A tyrosine on one helix of ribulose-phosphate 3-epimerase sits at the centre of this binding site, with a glutamate, a proline and a tryptophan close by. The enzyme comes from a bilaterian animal, and the binder is a 120-residue nanobody. Structures and outcomes alike are computed, so each verdict reflects a prediction rather than an experiment.

Target sequence: MASGCKIGPSILNSDLANLGAECLRMLDSGADYLHLDVMDGHFVPNITFGHPVVESLRKQLGQDPFFDMHMMVSRPEQWVKPMAVAGANQYTFHLEATENPGALIKDIRENGMKVGLAIKPGTTVEYLAPWANQIDMALVMTVEPGFGGQKFMEDMMPKAGANMIVSGSAIMRSDDPRAVINLLRNVCSEAAQKRSLDR

Starting nanobody: DVQLVESGGGLVQPGGSLRLSCAASGDTSRIDIMGWYRQAPGKQRELVATIAPGDTTYYADSVKGRFTISRDNAKNTVYLQMNSLRPEDTAVYYCNAANVRAPGGPLEYWGQGTLVTVSS

Predicted starting complex, target first:
């Protein structure tokens, strides 16, 4: 299989008033998916957008782009079906936001989406372990892309087979986002291949 | 505040079995995840097994098929049944509990450890 490292720019630091054009620019620059940050003002002290914007983006961008929904929301159970109907492909929820991650994973899959599981910087990565074989992606919120520093994630996510890397302002603010995306993909691929050989 | 007390460690021959217990006391109603870690002399502490809501479990590859984690919610106690023990299982075993949903950020609790020695 070709490199499994997938680079998804976070659109949070983009021009949100021109979000469709910003997303197209990232896709045209070689992004593998779009990381769409949903904030509800309760889980985090900021509000961004919801499923009506996601639905509008899906209409504008067509059916091919992969939408990963980073749900920084206090009641992630509430939004599974609305995001699926809006055209999301992956529903990434926070471990810290739910009493029953197992039930939420089941609901996400029954609605036809892939499952991501995120943790805040203060949450130890080992707490993802119980669900690692049930999720498609683990998101560890750090200031750096997840190059090699997430051994737990690689060993714990055999279903995905490769790392999905989120990078925000480094890509969105770059004069040459294609170069940044290619660099991140290459570094991730080299780290993943090295780990495979060292097993 | 939560306190964790491990018991059940000891000396056992290769191929033998031990059952570790971890009794939680204090404000245990908000504990989400419990688990066992171990630390062999001169090595870093490593995750052995976890049990989470819905009895979802995780096992490190080195112990799969030999160790079983379980819990008794009525007693606020987590168990690690260790079978087919090997010399490389020798370590201090630590109970861990976490409230990952705590309003001020995750709260972690650790026991004092119980020594397991596997030797002929």

Numbering runs sequentially along each chain, not by an antibody scheme. The central tyrosine is the target's Tyr127, which the binder's Ile33 and several CDR3 residues surround. CDR2 covers the target's Ala129, Pro130 and Trp131, while CDR3 also reaches the target's acidic stretch from Glu96 to Glu99. Every swap is in the binder, and each trial is compared with the parent sequence, meaning the best design up to that point.

Trial 1, I33V in CDR1, is strongly disfavored by the calculation. Ile33 packs against the target's Tyr127 and Trp131, whereas the variant has no reliable predicted pose. Valine is only one carbon smaller, and the contacts alone do not explain so large a drop.

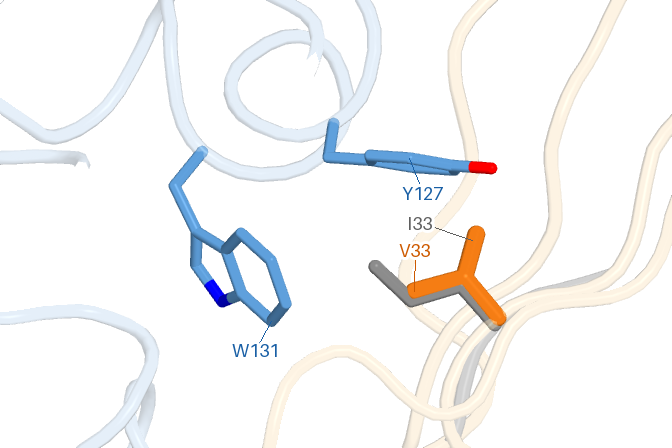
I33V beside the target's Tyr127 and Trp131, with the old side chain gray, the new one orange and target residues blue. In every panel, a dashed line is a polar contact in that particular model; the text goes by what most predictions agree on, which may be fewer bonds.

Trial 2 combines P53F, R101K and E108Q, and is expected to hurt badly. In the parent sequence, Pro53 rests on the target's Trp131, Arg101 forms a salt bridge with its Glu99, and Glu108 hydrogen-bonds to its Thr124 and Tyr127. The model cannot place the variant with confidence. Lysine keeps the charge and glutamine the shape, while phenylalanine adds bulk, but their effects cannot be separated.

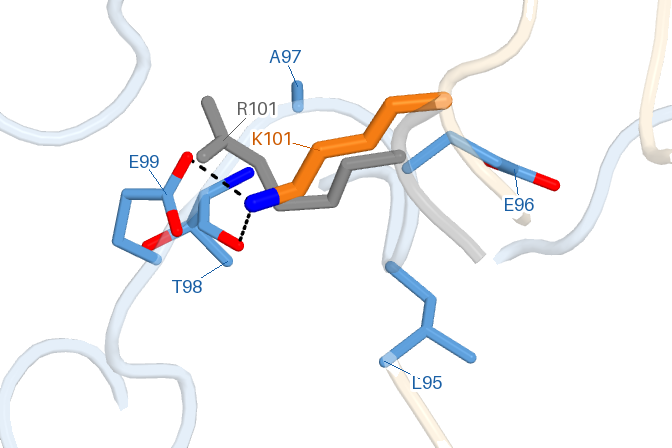
R101K with the target's Glu96, Thr98 and Glu99.

With T57L, A97Y and V100H, trial 3 is less likely to bind, by the model. Binder positions 57 and 97 go from grazing the target to making no lasting contact. Val100 packs on the target's Leu95 and Tyr127; histidine keeps Leu95 and hydrogen-bonds to the backbone of Leu95 and Thr98, but leaves Tyr127. Despite small gains elsewhere, the binder's Ile33 loses Trp131 and its Pro106 loses Gly122 and Thr123. The new polar bonds may not repay the lost packing.

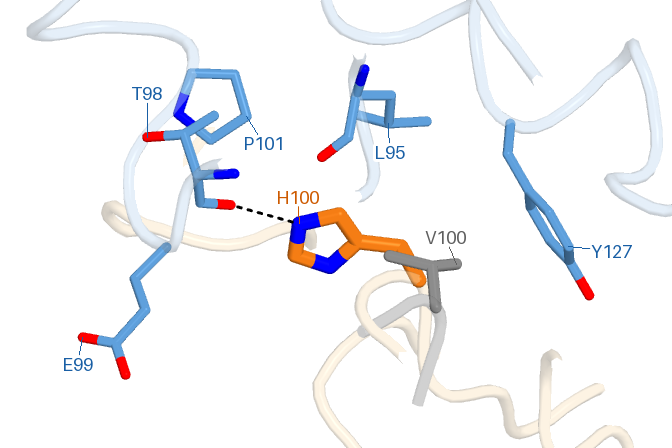
V100H among the target's Leu95, Thr98 and Tyr127.

Trial 4 makes T56V, T57Y and Y58S in CDR2, and the calculation disfavors it heavily. Thr56 and Tyr58 lie on the target's Pro130 and Ala129 respectively, with Thr57 just brushing Pro130. No dependable pose emerges. Removing the ring at 58 may uncover the helix surface, though either neighboring swap could contribute.

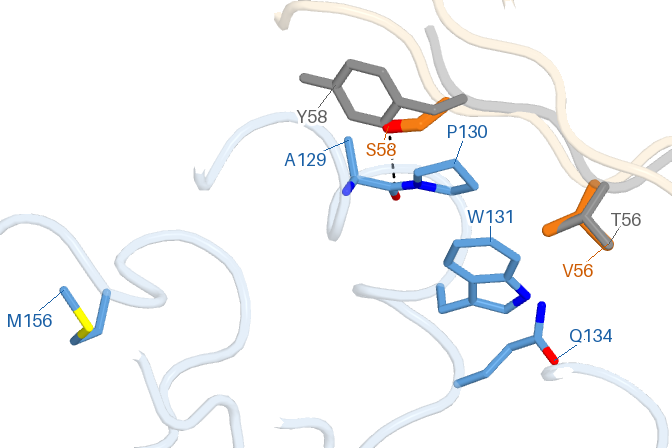
T56V and Y58S near the target's Ala129, Pro130 and Trp131.

T50R, trial 5, is expected to hurt a great deal. The compact Thr50 of CDR2 packs on the target's Pro130, and with arginine the predicted docking becomes uncertain. A long, charged side chain probably fits poorly against this close, nonpolar ring.

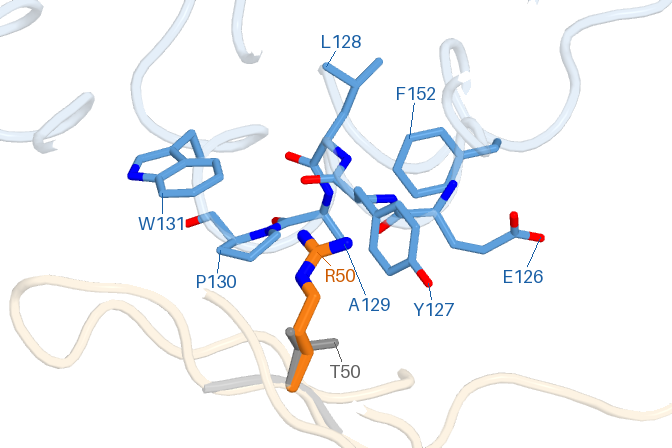
T50R laid onto the earlier design's pose, near the target's Glu126, Tyr127 and Pro130.

In trial 6, R101F makes binding far less likely, by the model. Arg101 of CDR3 lies along the target's Glu96, Thr98 and Glu99, pairing its charge with Glu99. The variant yields no trustworthy pose. Phenylalanine offers neither charge nor hydrogen bonds, which plausibly makes it a poor partner for this acidic patch.

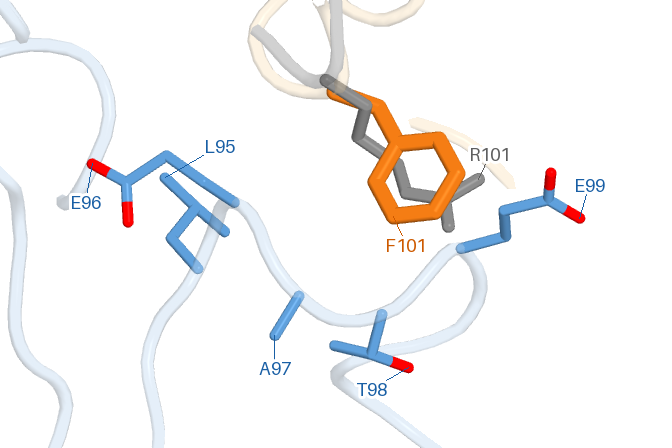
R101F facing the target's Glu96, Thr98 and Glu99.

Trial 7 pairs Y58G with P106F and is sharply disfavored by the calculation. Tyr58 covers the target's Ala129, and Pro106 in CDR3 sits against its loop at Gly122 and Thr123. One swap removes a side chain and the other replaces a rigid ring with a larger, mobile one. Either could account for the lack of a settled pose.

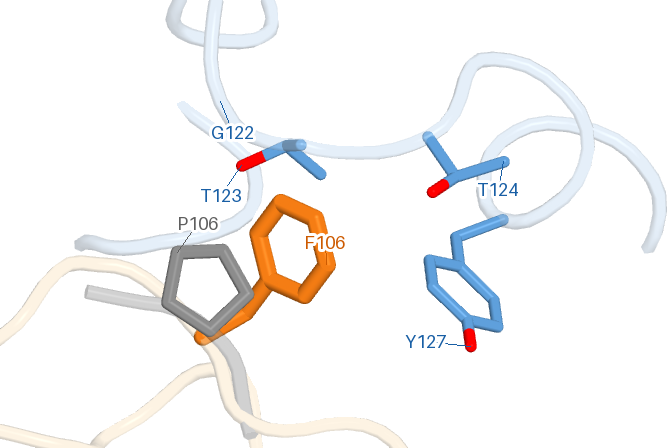
P106F laid onto the earlier design's pose, by the target's Gly122, Thr123 and Tyr127.

A98L, V100Y and E108V make up trial 8, which is expected to hurt severely. All three original CDR3 residues touch the target's Tyr127, and Glu108 also hydrogen-bonds to it. The variant is not placed reliably. Crowding from two larger side chains and the loss of a polar partner are both possible causes.

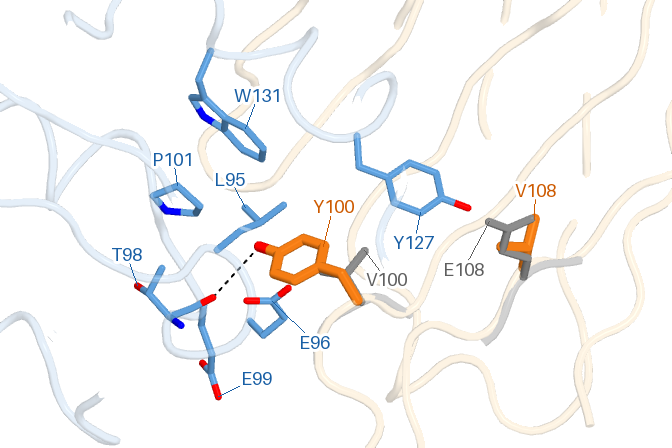
V100Y and E108V around the target's Leu95 and Tyr127.

Trial 9, I33S with N96K, is favored by the calculation. Asn96 in CDR3 hydrogen-bonds to the target's Tyr127; lysine keeps that bond and adds a salt bridge to the target's Glu126. Ser33 gives up isoleucine's packing and only skims Tyr127. Elsewhere, the binder's Tyr37 gains a hydrogen bond to Glu126, and its Pro53 and Thr56 pick up the target's Pro101 and Trp131 respectively. The binder's Leu47 loses Glu126, and its Glu108 loses the bond to Thr124. The new charge pair is a plausible source of the gain, although neither swap is tested alone. Both enter the parent sequence.

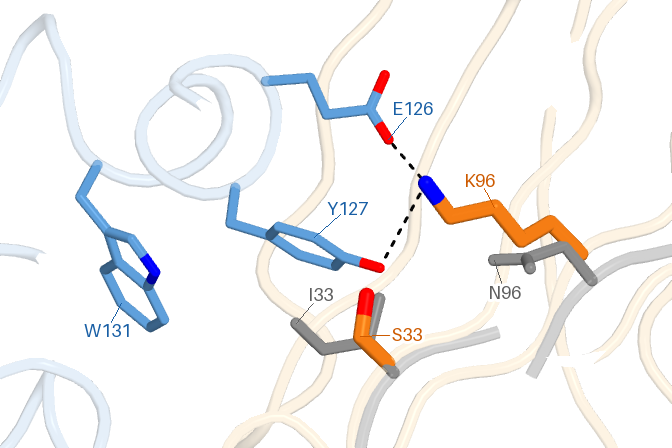
N96K and I33S with the target's Glu126, Tyr127 and Trp131.

G54E, in trial 10, is expected to help. Gly54 in CDR2 has no stable contact, but glutamate packs on the target's Asn100 and Gly102 and hydrogen-bonds to the backbone of its Gly102 and Ala103. These residues lie at the start of a helix, where exposed backbone NH groups suit a negative side chain, so the glutamate probably acts as a cap. The swap is carried forward.

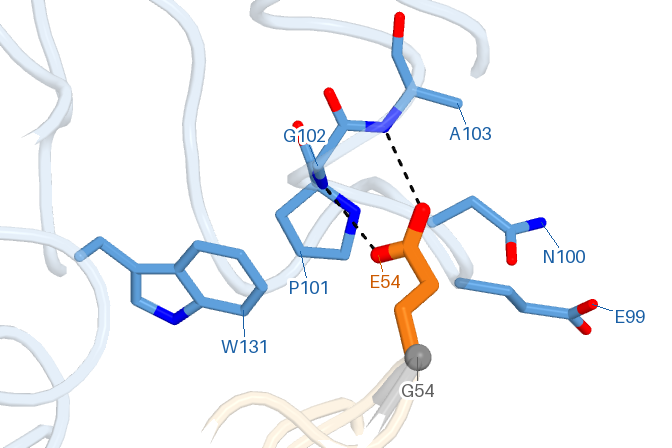
G54E beside the target's Asn100, Gly102 and Ala103.

Trial 11 introduces Y58I, P106Y and E108W, and is much less likely to bind, by the model. Tyr58 by now covers both Ala129 and Pro130 of the target, and Pro106 still meets its Gly122 and Thr123. Glu108 bonds to the target's Tyr127 but sits near the like-charged Glu126. Tryptophan removes that repulsion, yet no credible pose results, perhaps because two new aromatic rings crowd CDR3.

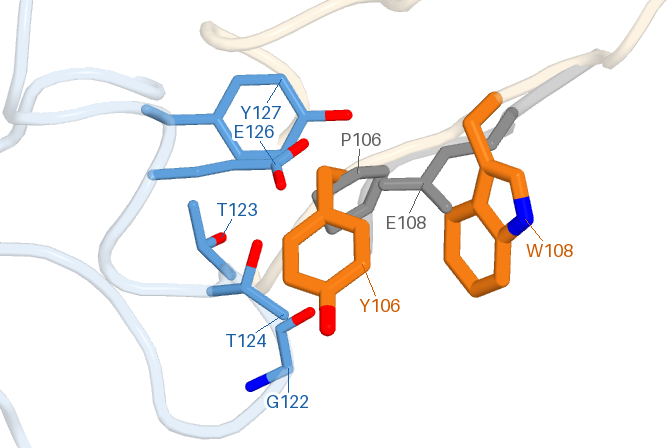
P106Y and E108W laid onto the earlier design's pose, near the target's Thr123, Glu126 and Tyr127.

The calculation strongly disfavors trial 12, which combines E54Q, K96L and E108V. These swaps neutralize the binder's helix-capping glutamate, remove its salt bridge to the target's Glu126, and strip away the side-chain hydrogen bonds to the target's Tyr127. The pose becomes uncertain. This fits a reliance on polar contacts without showing which matters most.

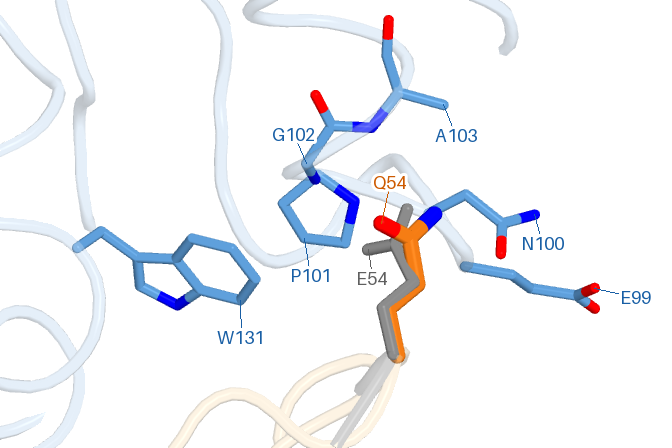
E54Q laid onto the earlier design's pose, by the target's Asn100, Gly102 and Ala103.

Trial 13, with R30S, V100I and L107K, is expected to make little difference. Binder positions 30 and 107 have no persistent target contact before or after. Ile100 packs on the target's Leu95 and Tyr127 just as valine does, suggesting room for a slightly larger aliphatic group. The parent sequence stays as it is.

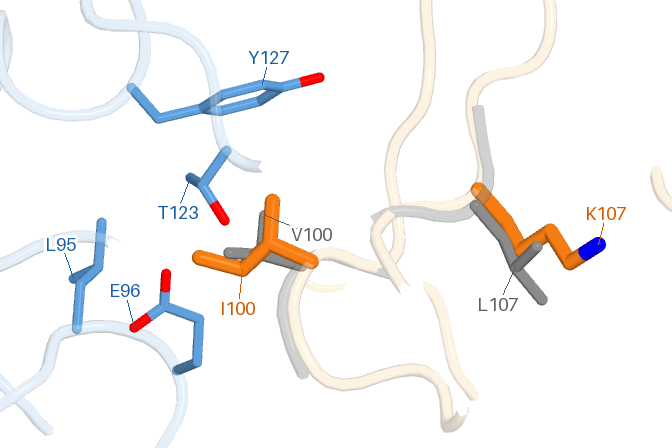
V100I and L107K with the target's Leu95, Thr123 and Tyr127.

Y58F and A98P, in trial 14, leave the design far less likely to bind, by the model, which finds no firm pose. Phenylalanine retains the ring that covers the target's Ala129 and Pro130, dropping only the hydroxyl. Proline replaces an alanine packed on the target's Tyr127 and could distort the CDR3 backbone, but the pair leaves the cause open.

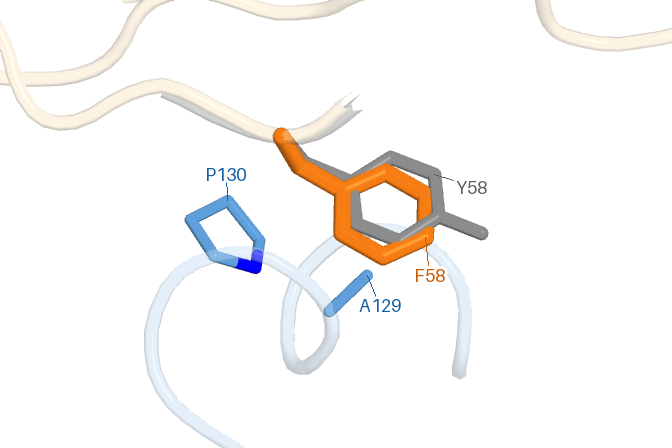
Y58F laid onto the earlier design's pose, over the target's Ala129 and Pro130.

Trial 15 brings Y58W, V100D and E108K, and is expected to hurt greatly. Tryptophan enlarges the ring over the target's Ala129 and Pro130, and aspartate puts a charge where valine packs on its Leu95 and Tyr127. Lysine might complement the target's Glu126, but it replaces the glutamate bonded to Tyr127. With no convincing pose, any benefit from that charge reversal cannot be seen.

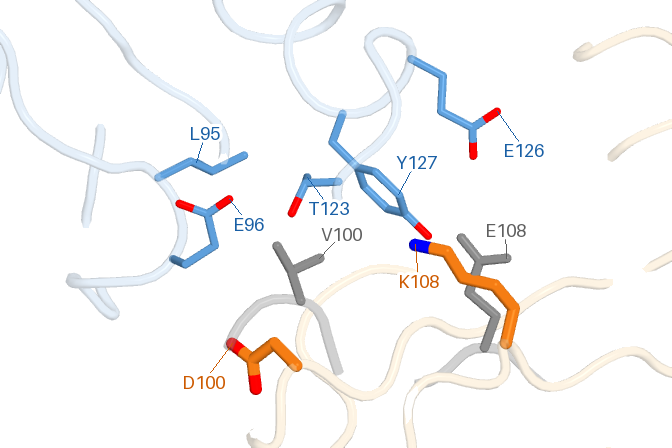
V100D and E108K near the target's Leu95, Glu126 and Tyr127.

With S33I, M34T and P106L, trial 16 is more likely to bind, by the model. The restored Ile33 again packs on the target's Tyr127 and Trp131, and Leu106 trades proline's contacts with Gly122 and Thr123 for packing on Tyr127. Binder position 34 makes no regular target contact as either residue. The binder's Thr50 regains Pro130, while its Val100 loses Leu95. Fuller nonpolar cover of the target's aromatic rings may explain the gain, though no swap is isolated. All three join the parent sequence.

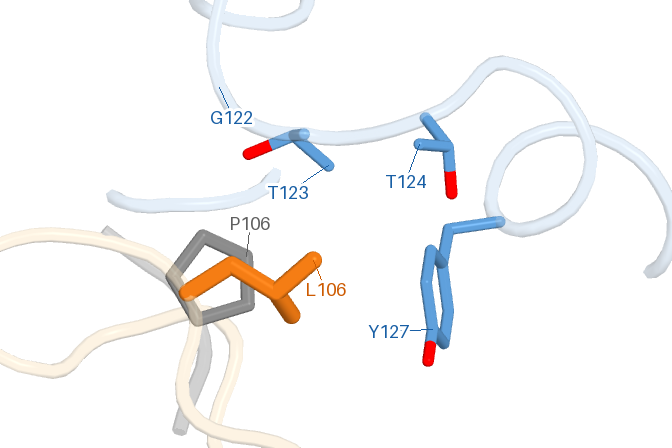
P106L with the target's Gly122, Thr123 and Tyr127.

Trial 17, R101Y, is disfavored by the calculation. Tyrosine still packs on the target's Thr98 and Glu99 and touches its Ala97 in place of Glu96, while the binder's Val100 recovers Leu95. The salt bridge to Glu99 is gone, however. Together with R101F, this suggests that aromatic packing cannot replace arginine's charge here.

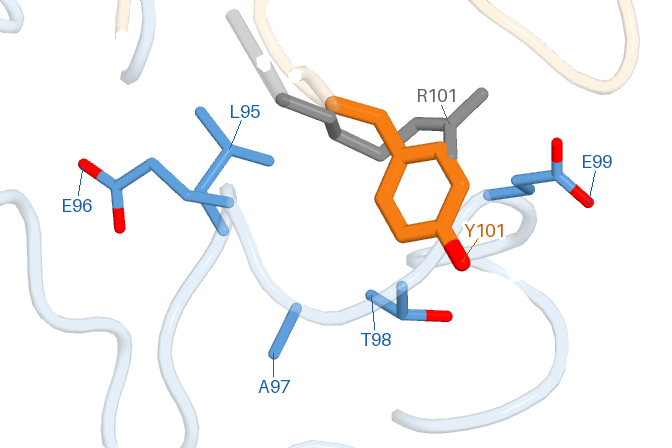
R101Y along the target's Ala97, Thr98 and Glu99.

The best design overall comes from trial 16 and differs from the start by M34T, G54E, N96K and P106L. The calculation favors it over the starting nanobody by a wide margin and predicts its interface with confidence.

Final nanobody: DVQLVESGGGLVQPGGSLRLSCAASGDTSRIDITGWYRQAPGKQRELVATIAPEDTTYYADSVKGRFTISRDNAKNTVYLQMNSLRPEDTAVYYCKAANVRAPGGLLEYWGQGTLVTVSS

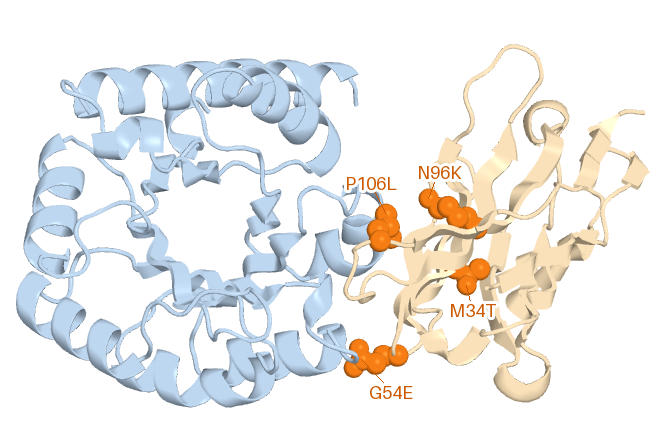
The final complex, with the target pale blue, the binder pale orange and side chains that differ from the start as orange spheres.

The predictions favor a nonpolar collar around the target's Tyr127, formed by the binder's Ile33, Ala98, Val100 (or isoleucine) and Leu106, with hydrogen bonds from its Lys96 and Glu108. Over the target's Ala129, Pro130 and Trp131, the preferred design has compact residues at binder positions 50, 52, 53 and 56, and tyrosine at 58. Around this core, the model favors matched polar groups: binder Lys96 and Tyr37 for the target's Glu126, Arg101 for its Glu99, and Glu54 for the helix backbone at its Gly102 and Ala103.

The clearest swaps to avoid, by these predictions, are valine at binder position 33, arginine at 50 and phenylalanine or tyrosine at 101. Every variant that replaces Tyr58 or Glu108 is also strongly disfavored, but always alongside other swaps, so keeping those two is a precaution rather than a demonstrated requirement.